Mutating a minibinder against a RidA family protein

A glutamate near the end of a helix was the most distinctive residue of this site on the target, a RidA family protein. A loop of the 71-residue minibinder lay against it, offering hydrogen bonds from its own backbone. The structures and binding effects described here, however plausible, were all computed and never measured.

Target sequence: MSTTKAPTLAVVKQDDSSLRVLQPSGWPMPKGYANGISAEGRIVVTGGVIGWDAEEKLAEGFVAQVRQALQNIAAILTEGGARPEHLVRLTWYVVDMDEYLGNLKELGKIYREIFGSHYPAMALVQVVRLVEKAARVEIEATAVVPR

Starting binder: DDDSEYDGLSDEELINYAKTITNLMKSGIKLGSPEAKDLIAWTMRRARRLAKKNKEAAAALKKLEKEVAKQ

That glutamate was target Glu79, held by binder Gly32 and Ser33. Nearby, binder Leu24, Ile29, Leu31, Ala36 and Leu39 covered the target surface from Gln71 to Arg83, while binder Glu13 reached the target loop at Gly116 and Ser117. Each mutant was made from, and compared with, the best design so far, called the parent.

1. Engineered into the starting binder, the Glu13→Gln mutation greatly tightened predicted binding. In the binder's first helix, Glu13 had rested on target Gly116 and hydrogen-bonded to the Ser117 backbone, whereas Gln13 only grazed target Glu85. The binder shifted, however, bringing its Tyr17 against target Arg83 and its Thr20 into hydrogen bonds with the backbone of target Glu113 and Ile114. Removing a negative charge near Glu85 probably allowed this seating. This mutant became the parent.

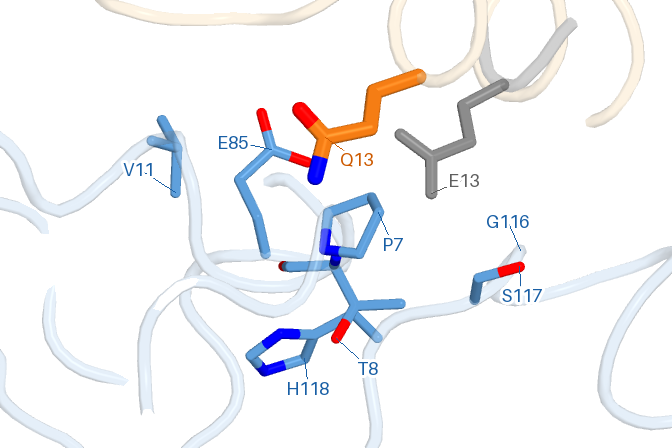
Glu13→Gln, with the old side chain gray, the new one orange, and target residues, including Glu85, Gly116 and Ser117, blue. Only one of the repeated predictions is pictured each time, with dashes for its possible hydrogen bonds; some don't hold up in repeat predictions, and the text doesn't count them.

2. Against the parent, Gln13→Ala with Leu31→Ser was predicted to make a much poorer binder. Ala13 had no lasting contact with the target. In the binder's loop, Ser31 traded leucine's packing against target Ala75 and Thr78 for a hydrogen bond to Glu79, and binder Thr20 lost its bond to target Glu113. Lost nonpolar cover may have mattered, but the effects of the two mutations could not be separated.

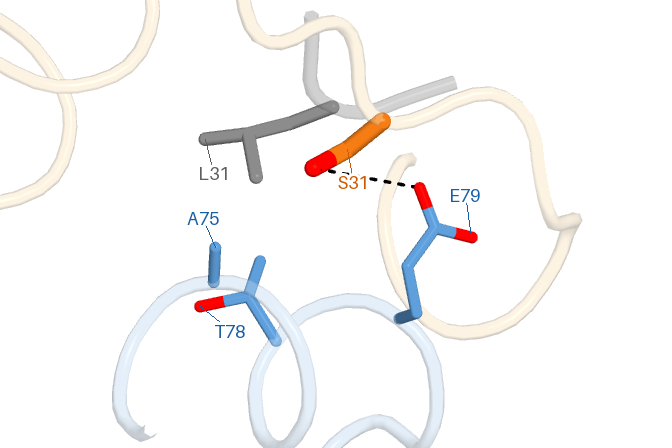
Leu31→Ser beside target Ala75, Thr78 and Glu79.

3. When Gln13→His was made in the parent, predicted binding stayed about where it was. Histidine hydrogen-bonded to target Ser117, in place of glutamine's light touch on Glu85. Both side chains are polar and usually uncharged, which fitted the idea that charge had been the trouble with glutamate. The parent kept Gln13.

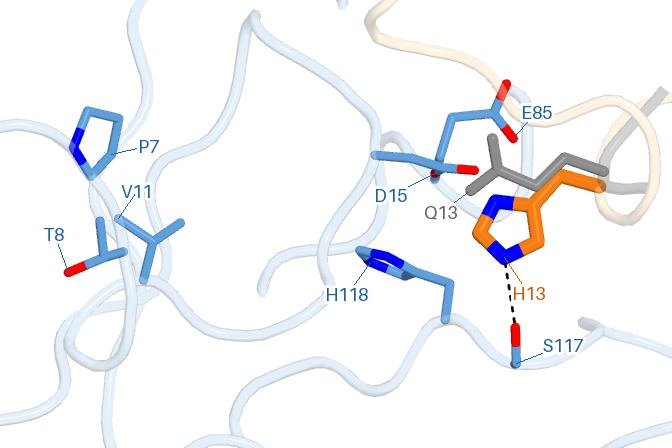
Gln13→His among target residues including Glu85, Ser117 and His118.

4. Leu24→Gln made the design bind far worse in the prediction. Leu24, in the first helix, had lain against target Gln71, Ala74 and Ala75, and the mutant could not be placed reliably on the target. Alanine side chains offer an amide nothing to bond with, so this patch probably called for a hydrocarbon partner. Leucine stayed.

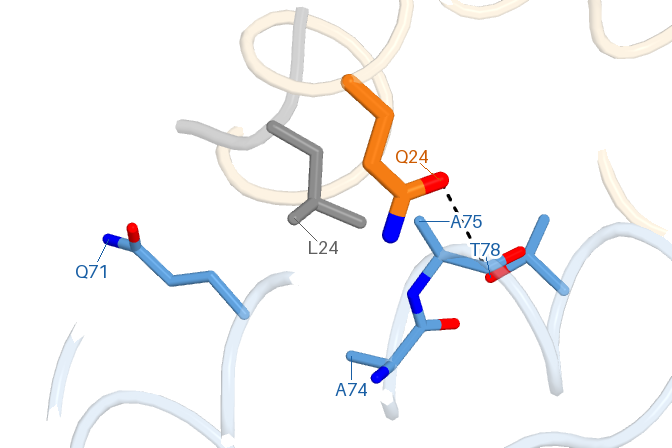
Leu24→Gln with target Gln71, Ala74, Ala75 and Thr78.

5. The Lys30→Tyr mutant, modelled in complex with the target, was seemingly a much weaker binder. Lysine and tyrosine alike only brushed target Glu79 from the binder's loop, so the contacts did not explain the loss. The mutation was dropped.

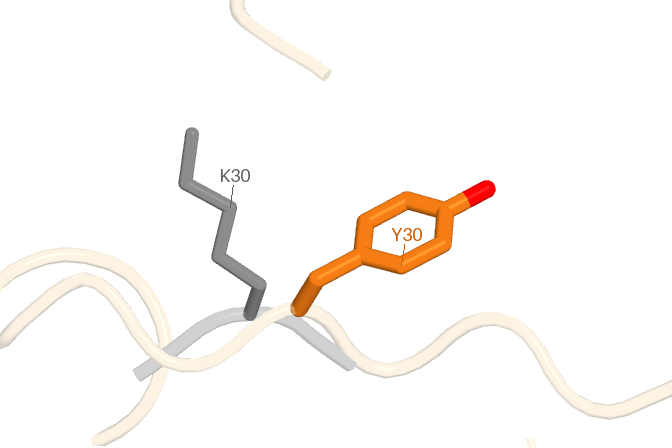
Lys30→Tyr, with no target residue near enough to be drawn.

6. Introduced into the parent, the Leu9→Glu mutation tightened predicted binding. Binder Leu9 had leaned on target Glu85, while Glu9 made no persistent contact. The gains appeared further along the first helix, where Gln13 now hydrogen-bonded to the backbone of target Phe115 and Ser117, and binder Asn16 to that of target Glu113. Releasing the leucine contact may have let the helix settle against these groups. Glu9 was carried forward with Gln13.

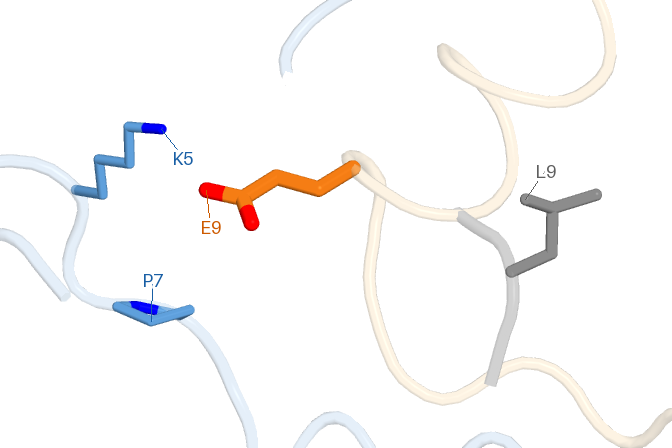
Leu9→Glu near target Lys5 and Pro7, with the old binder superimposed on the new pose.

7. Compared with this new parent, the reversion Gln13→Glu was predicted to leave a far poorer binder. Gln13 had sat on target Gly116, bonding to the Phe115 backbone and to both backbone and side chain of Ser117. Glu13 lay against target His118 instead, the pose moved, and binder Asn16 lost its bond to target Glu113. A carboxylate is about the size of an amide but cannot donate hydrogen bonds, a likely handicap among backbone carbonyls and close to Glu85. Gln13 was retained.

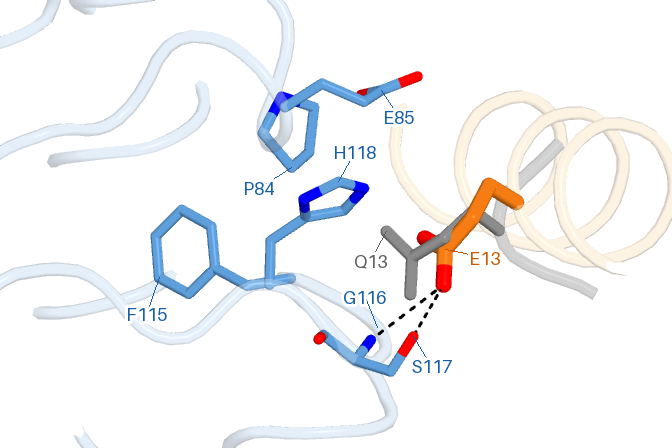
Gln13→Glu with target Pro84, Glu85 and Phe115 through His118.

8. With Asn16→Ile in the binder, computed binding went down sharply. Asn16 had hydrogen-bonded to the backbone of target Arg112 and Glu113, near a helix end, where carbonyls often lack partners. No dependable pose emerged for the mutant. Isoleucine's side chain cannot make such bonds, which plausibly accounted for the loss, and the parent stood.

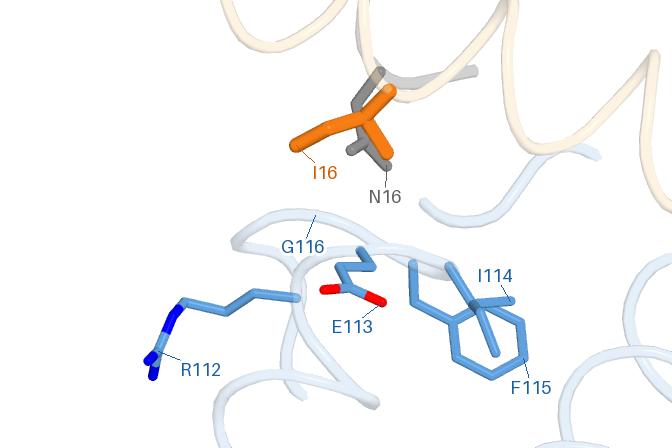
Asn16→Ile, overlaid on the parent's pose, beside target Arg112 through Gly116.

9. Together, Glu9→Asp and Tyr17→Ile made predicted binding far worse, and the binder's position became uncertain. Glu9 had lacked a regular partner, whereas Tyr17 had hydrogen-bonded to target Thr78 and lain across Arg83 and Pro84. Losing the ring and its hydroxyl seemed the likelier cause, although neither mutation was tried alone. Neither was kept.

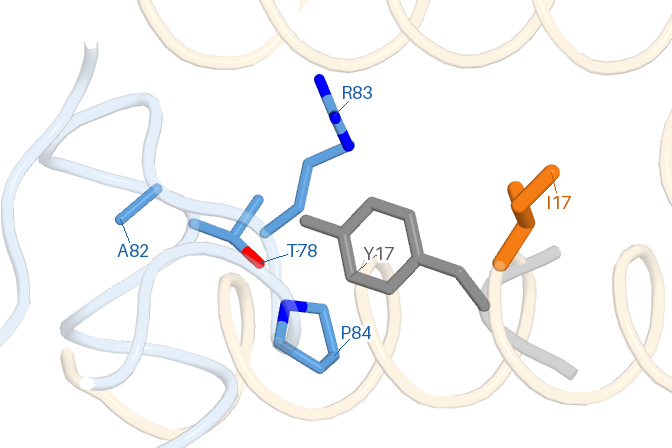
Tyr17→Ile, overlaid on the parent's pose, with target Thr78, Ala82, Arg83 and Pro84.

10. Modelled on the target, the Ile29→Met mutant seemed no different as a binder. Ile29 had packed against target Ala75, while the longer methionine skimmed Gln68, Gln71, Asn72 and Ala75. Binder Leu31 also slipped off target Thr78 and Glu79. The wider, lighter contact may have offset what was lost, but with no gain the parent kept isoleucine.

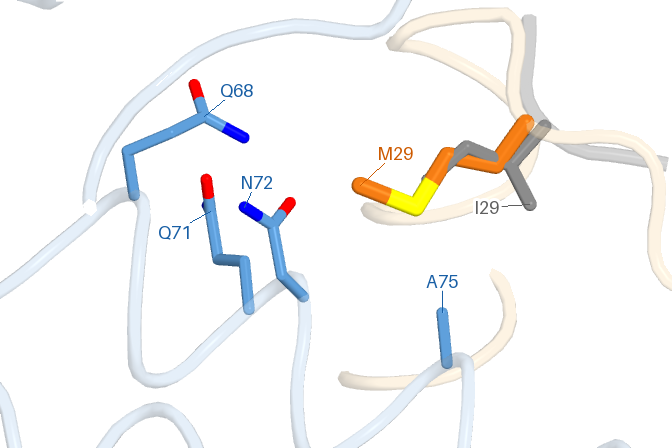
Ile29→Met with target Gln68, Gln71, Asn72 and Ala75.

11. Built into the parent, the Asp2→Trp and Asn16→Tyr mutations greatly loosened predicted binding, leaving no trustworthy pose. Asp2 had made no sustained contact with the target. Tyrosine was probably too long to reproduce asparagine's bonds to the backbone of target Arg112 and Glu113. That reading agreed with the isoleucine result, though a contribution from Trp2 could not be excluded. Both mutations were discarded.

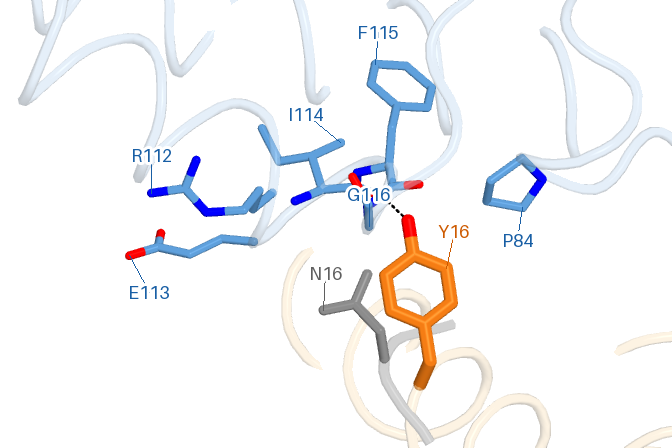
Asn16→Tyr with target Pro84 and Arg112 through Gly116.

12. Against the parent, Gln13→Asn was predicted to give a much poorer binder, and its placement on the target was unresolved. Asparagine keeps the amide but is one methylene shorter, so it presumably could not reach target Phe115 and Ser117 while the rest of the helix stayed seated. Length appeared to matter along with chemistry, and glutamine remained.

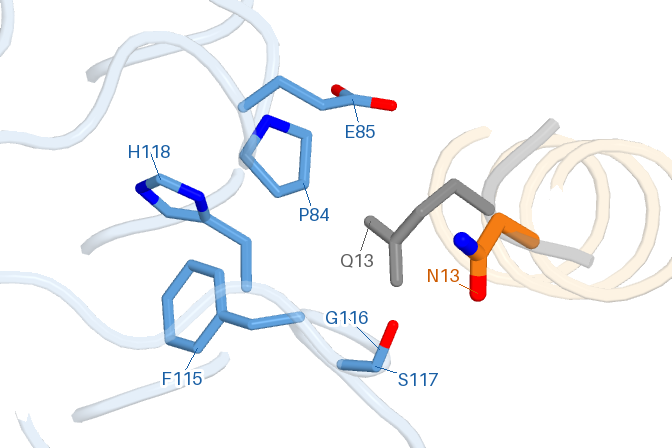
Gln13→Asn, overlaid on the parent's pose, near target Glu85 and Phe115 through His118.

13. When Leu24→Val was made, modelled binding fell steeply. Leucine had spanned target Gln71, Ala74 and Ala75, but valine reached only Ala75. The binder moved, and its Gln13 lost the bonds to the backbone of target Phe115 and Ser117. Taken with the glutamine mutant at position 24, this suggested a need for both nonpolar character and reach, with consequences across the interface. The parent was unchanged.

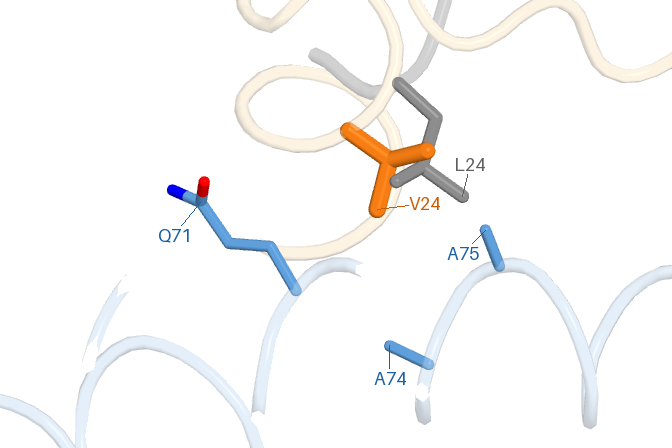
Leu24→Val with target Gln71, Ala74 and Ala75.

14. Met44→Lys with Val68→Ala made the design bind better in the prediction. Position 44, in the binder's second helix, and position 68, in its third, had no stable target contact before or after, so the interface offered no explanation. An effect on the binder's own fold or charge was possible, and neither mutation could be credited alone. Both passed into the parent.

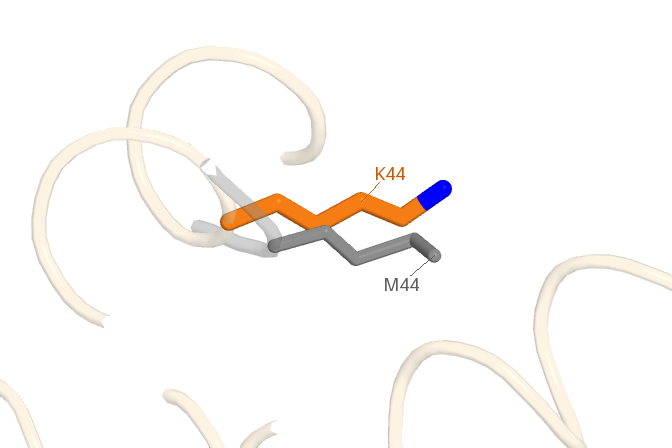
Met44→Lys, with no target residue within drawing distance.

15. The mutant carrying Gln13→Val and Thr20→Tyr appeared, when modelled, to be a far weaker binder, with no well-defined pose. In the parent, Gln13 had bonded to target Phe115 and Ser117, and Thr20 to the backbone of target Glu113 and Ile114. Valine's side chain has no polar group, and tyrosine holds its hydroxyl much further out than threonine, so either could have disrupted this network. The pair was set aside.

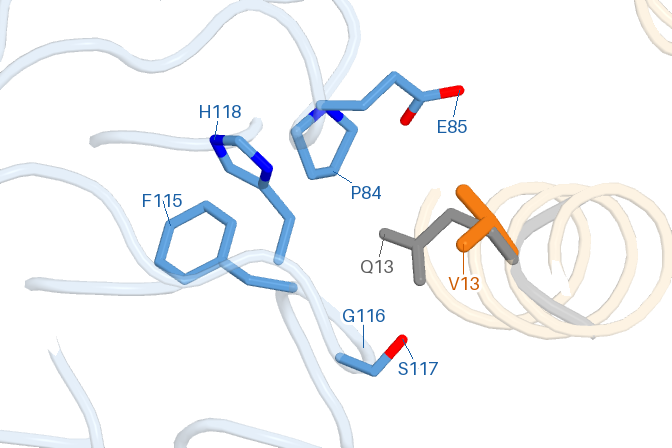
Gln13→Val, overlaid on the parent's pose, with target Pro84, Glu85 and Phe115 through His118.

16. Engineered into the parent, the Ala36→Lys mutation severely loosened predicted binding. Ala36, in the second helix, had fitted against target Thr78 and Glu79. Lysine might in principle have paired with that glutamate, but the mutant found no convincing position. Most likely there was too little room for a long, charged side chain. Alanine was kept.

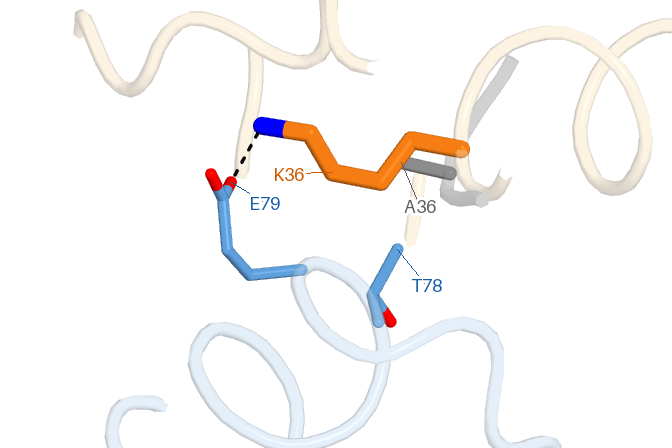
Ala36→Lys beside target Thr78 and Glu79.

17. Relative to the parent, Leu31→Gln with Ala36→Gly was predicted to leave a much poorer binder. Gln31 still lay on target Thr78 but exchanged packing against Ala75 and Glu79 for hydrogen bonds to their backbone. Gly36 scarcely reached Thr78 and Glu79, where alanine had sat. The pose changed, and binder Gln13 lost its contact with target Gly116 and its bonds to the Phe115 and Ser117 backbone. The new bonds apparently did not repay the lost packing, though the blame could not be divided. Neither mutation was adopted.

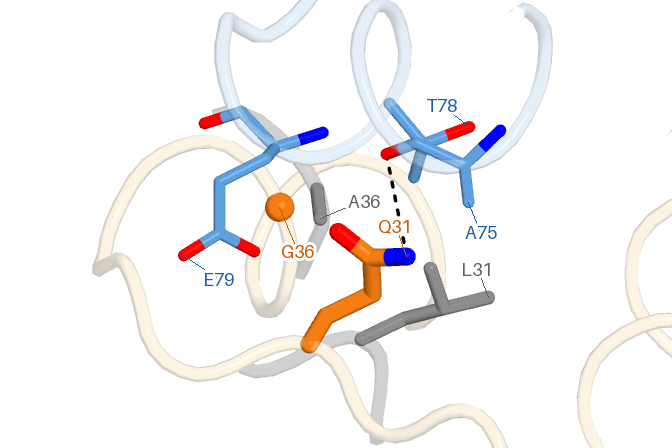
Leu31→Gln and Ala36→Gly with target Ala75, Thr78 and Glu79.

The best design overall was mutant 14, carrying Leu9→Glu, Glu13→Gln, Met44→Lys and Val68→Ala. It was predicted to bind far better than the starting design, and its interface was modelled with confidence.

Final binder: DDDSEYDGESDEQLINYAKTITNLMKSGIKLGSPEAKDLIAWTKRRARRLAKKNKEAAAALKKLEKEAAKQ

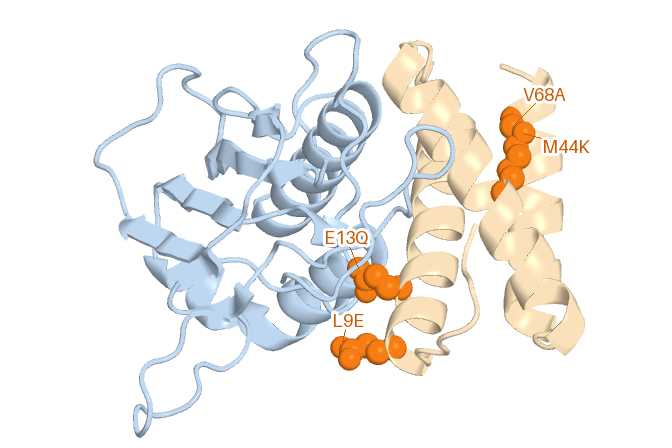
The whole final complex, with the target pale blue, the binder pale orange, and side chains that differ from the start as orange spheres.

The predictions favored a binder that engaged two neighbouring surfaces. One was the target backbone from Arg112 to Ser117, met by the uncharged polar side chains of binder Gln13, Asn16 and Thr20. Glutamine suited position 13, and histidine matched it in an earlier parent. The other was the target helix from Gln71 to Glu79, covered by binder Leu24, Ile29 or Met29, Leu31 and a small Ala36. Binder Tyr17 lay between the two, with its hydroxyl on target Thr78 and its ring on Arg83 and Pro84. The evidence for Tyr17, Thr20 and Leu31 came only from contacts and double mutants. Binder Gly32, Ser33, Glu35, Leu39 and Trp42 completed the interface but were never varied.

At the margins, the predictions favored Glu9 over leucine, Lys30 over tyrosine, and Lys44 with Ala68. They argued against an acid or a shortened amide at binder position 13, a nonpolar or probably a bulky residue at 16, a polar or shorter one at 24, and a long one at 36. Overall, they favored hydrogen-bond donors of fitting length against the target's exposed backbone, and closely fitted nonpolar side chains against its alanine-bearing helix.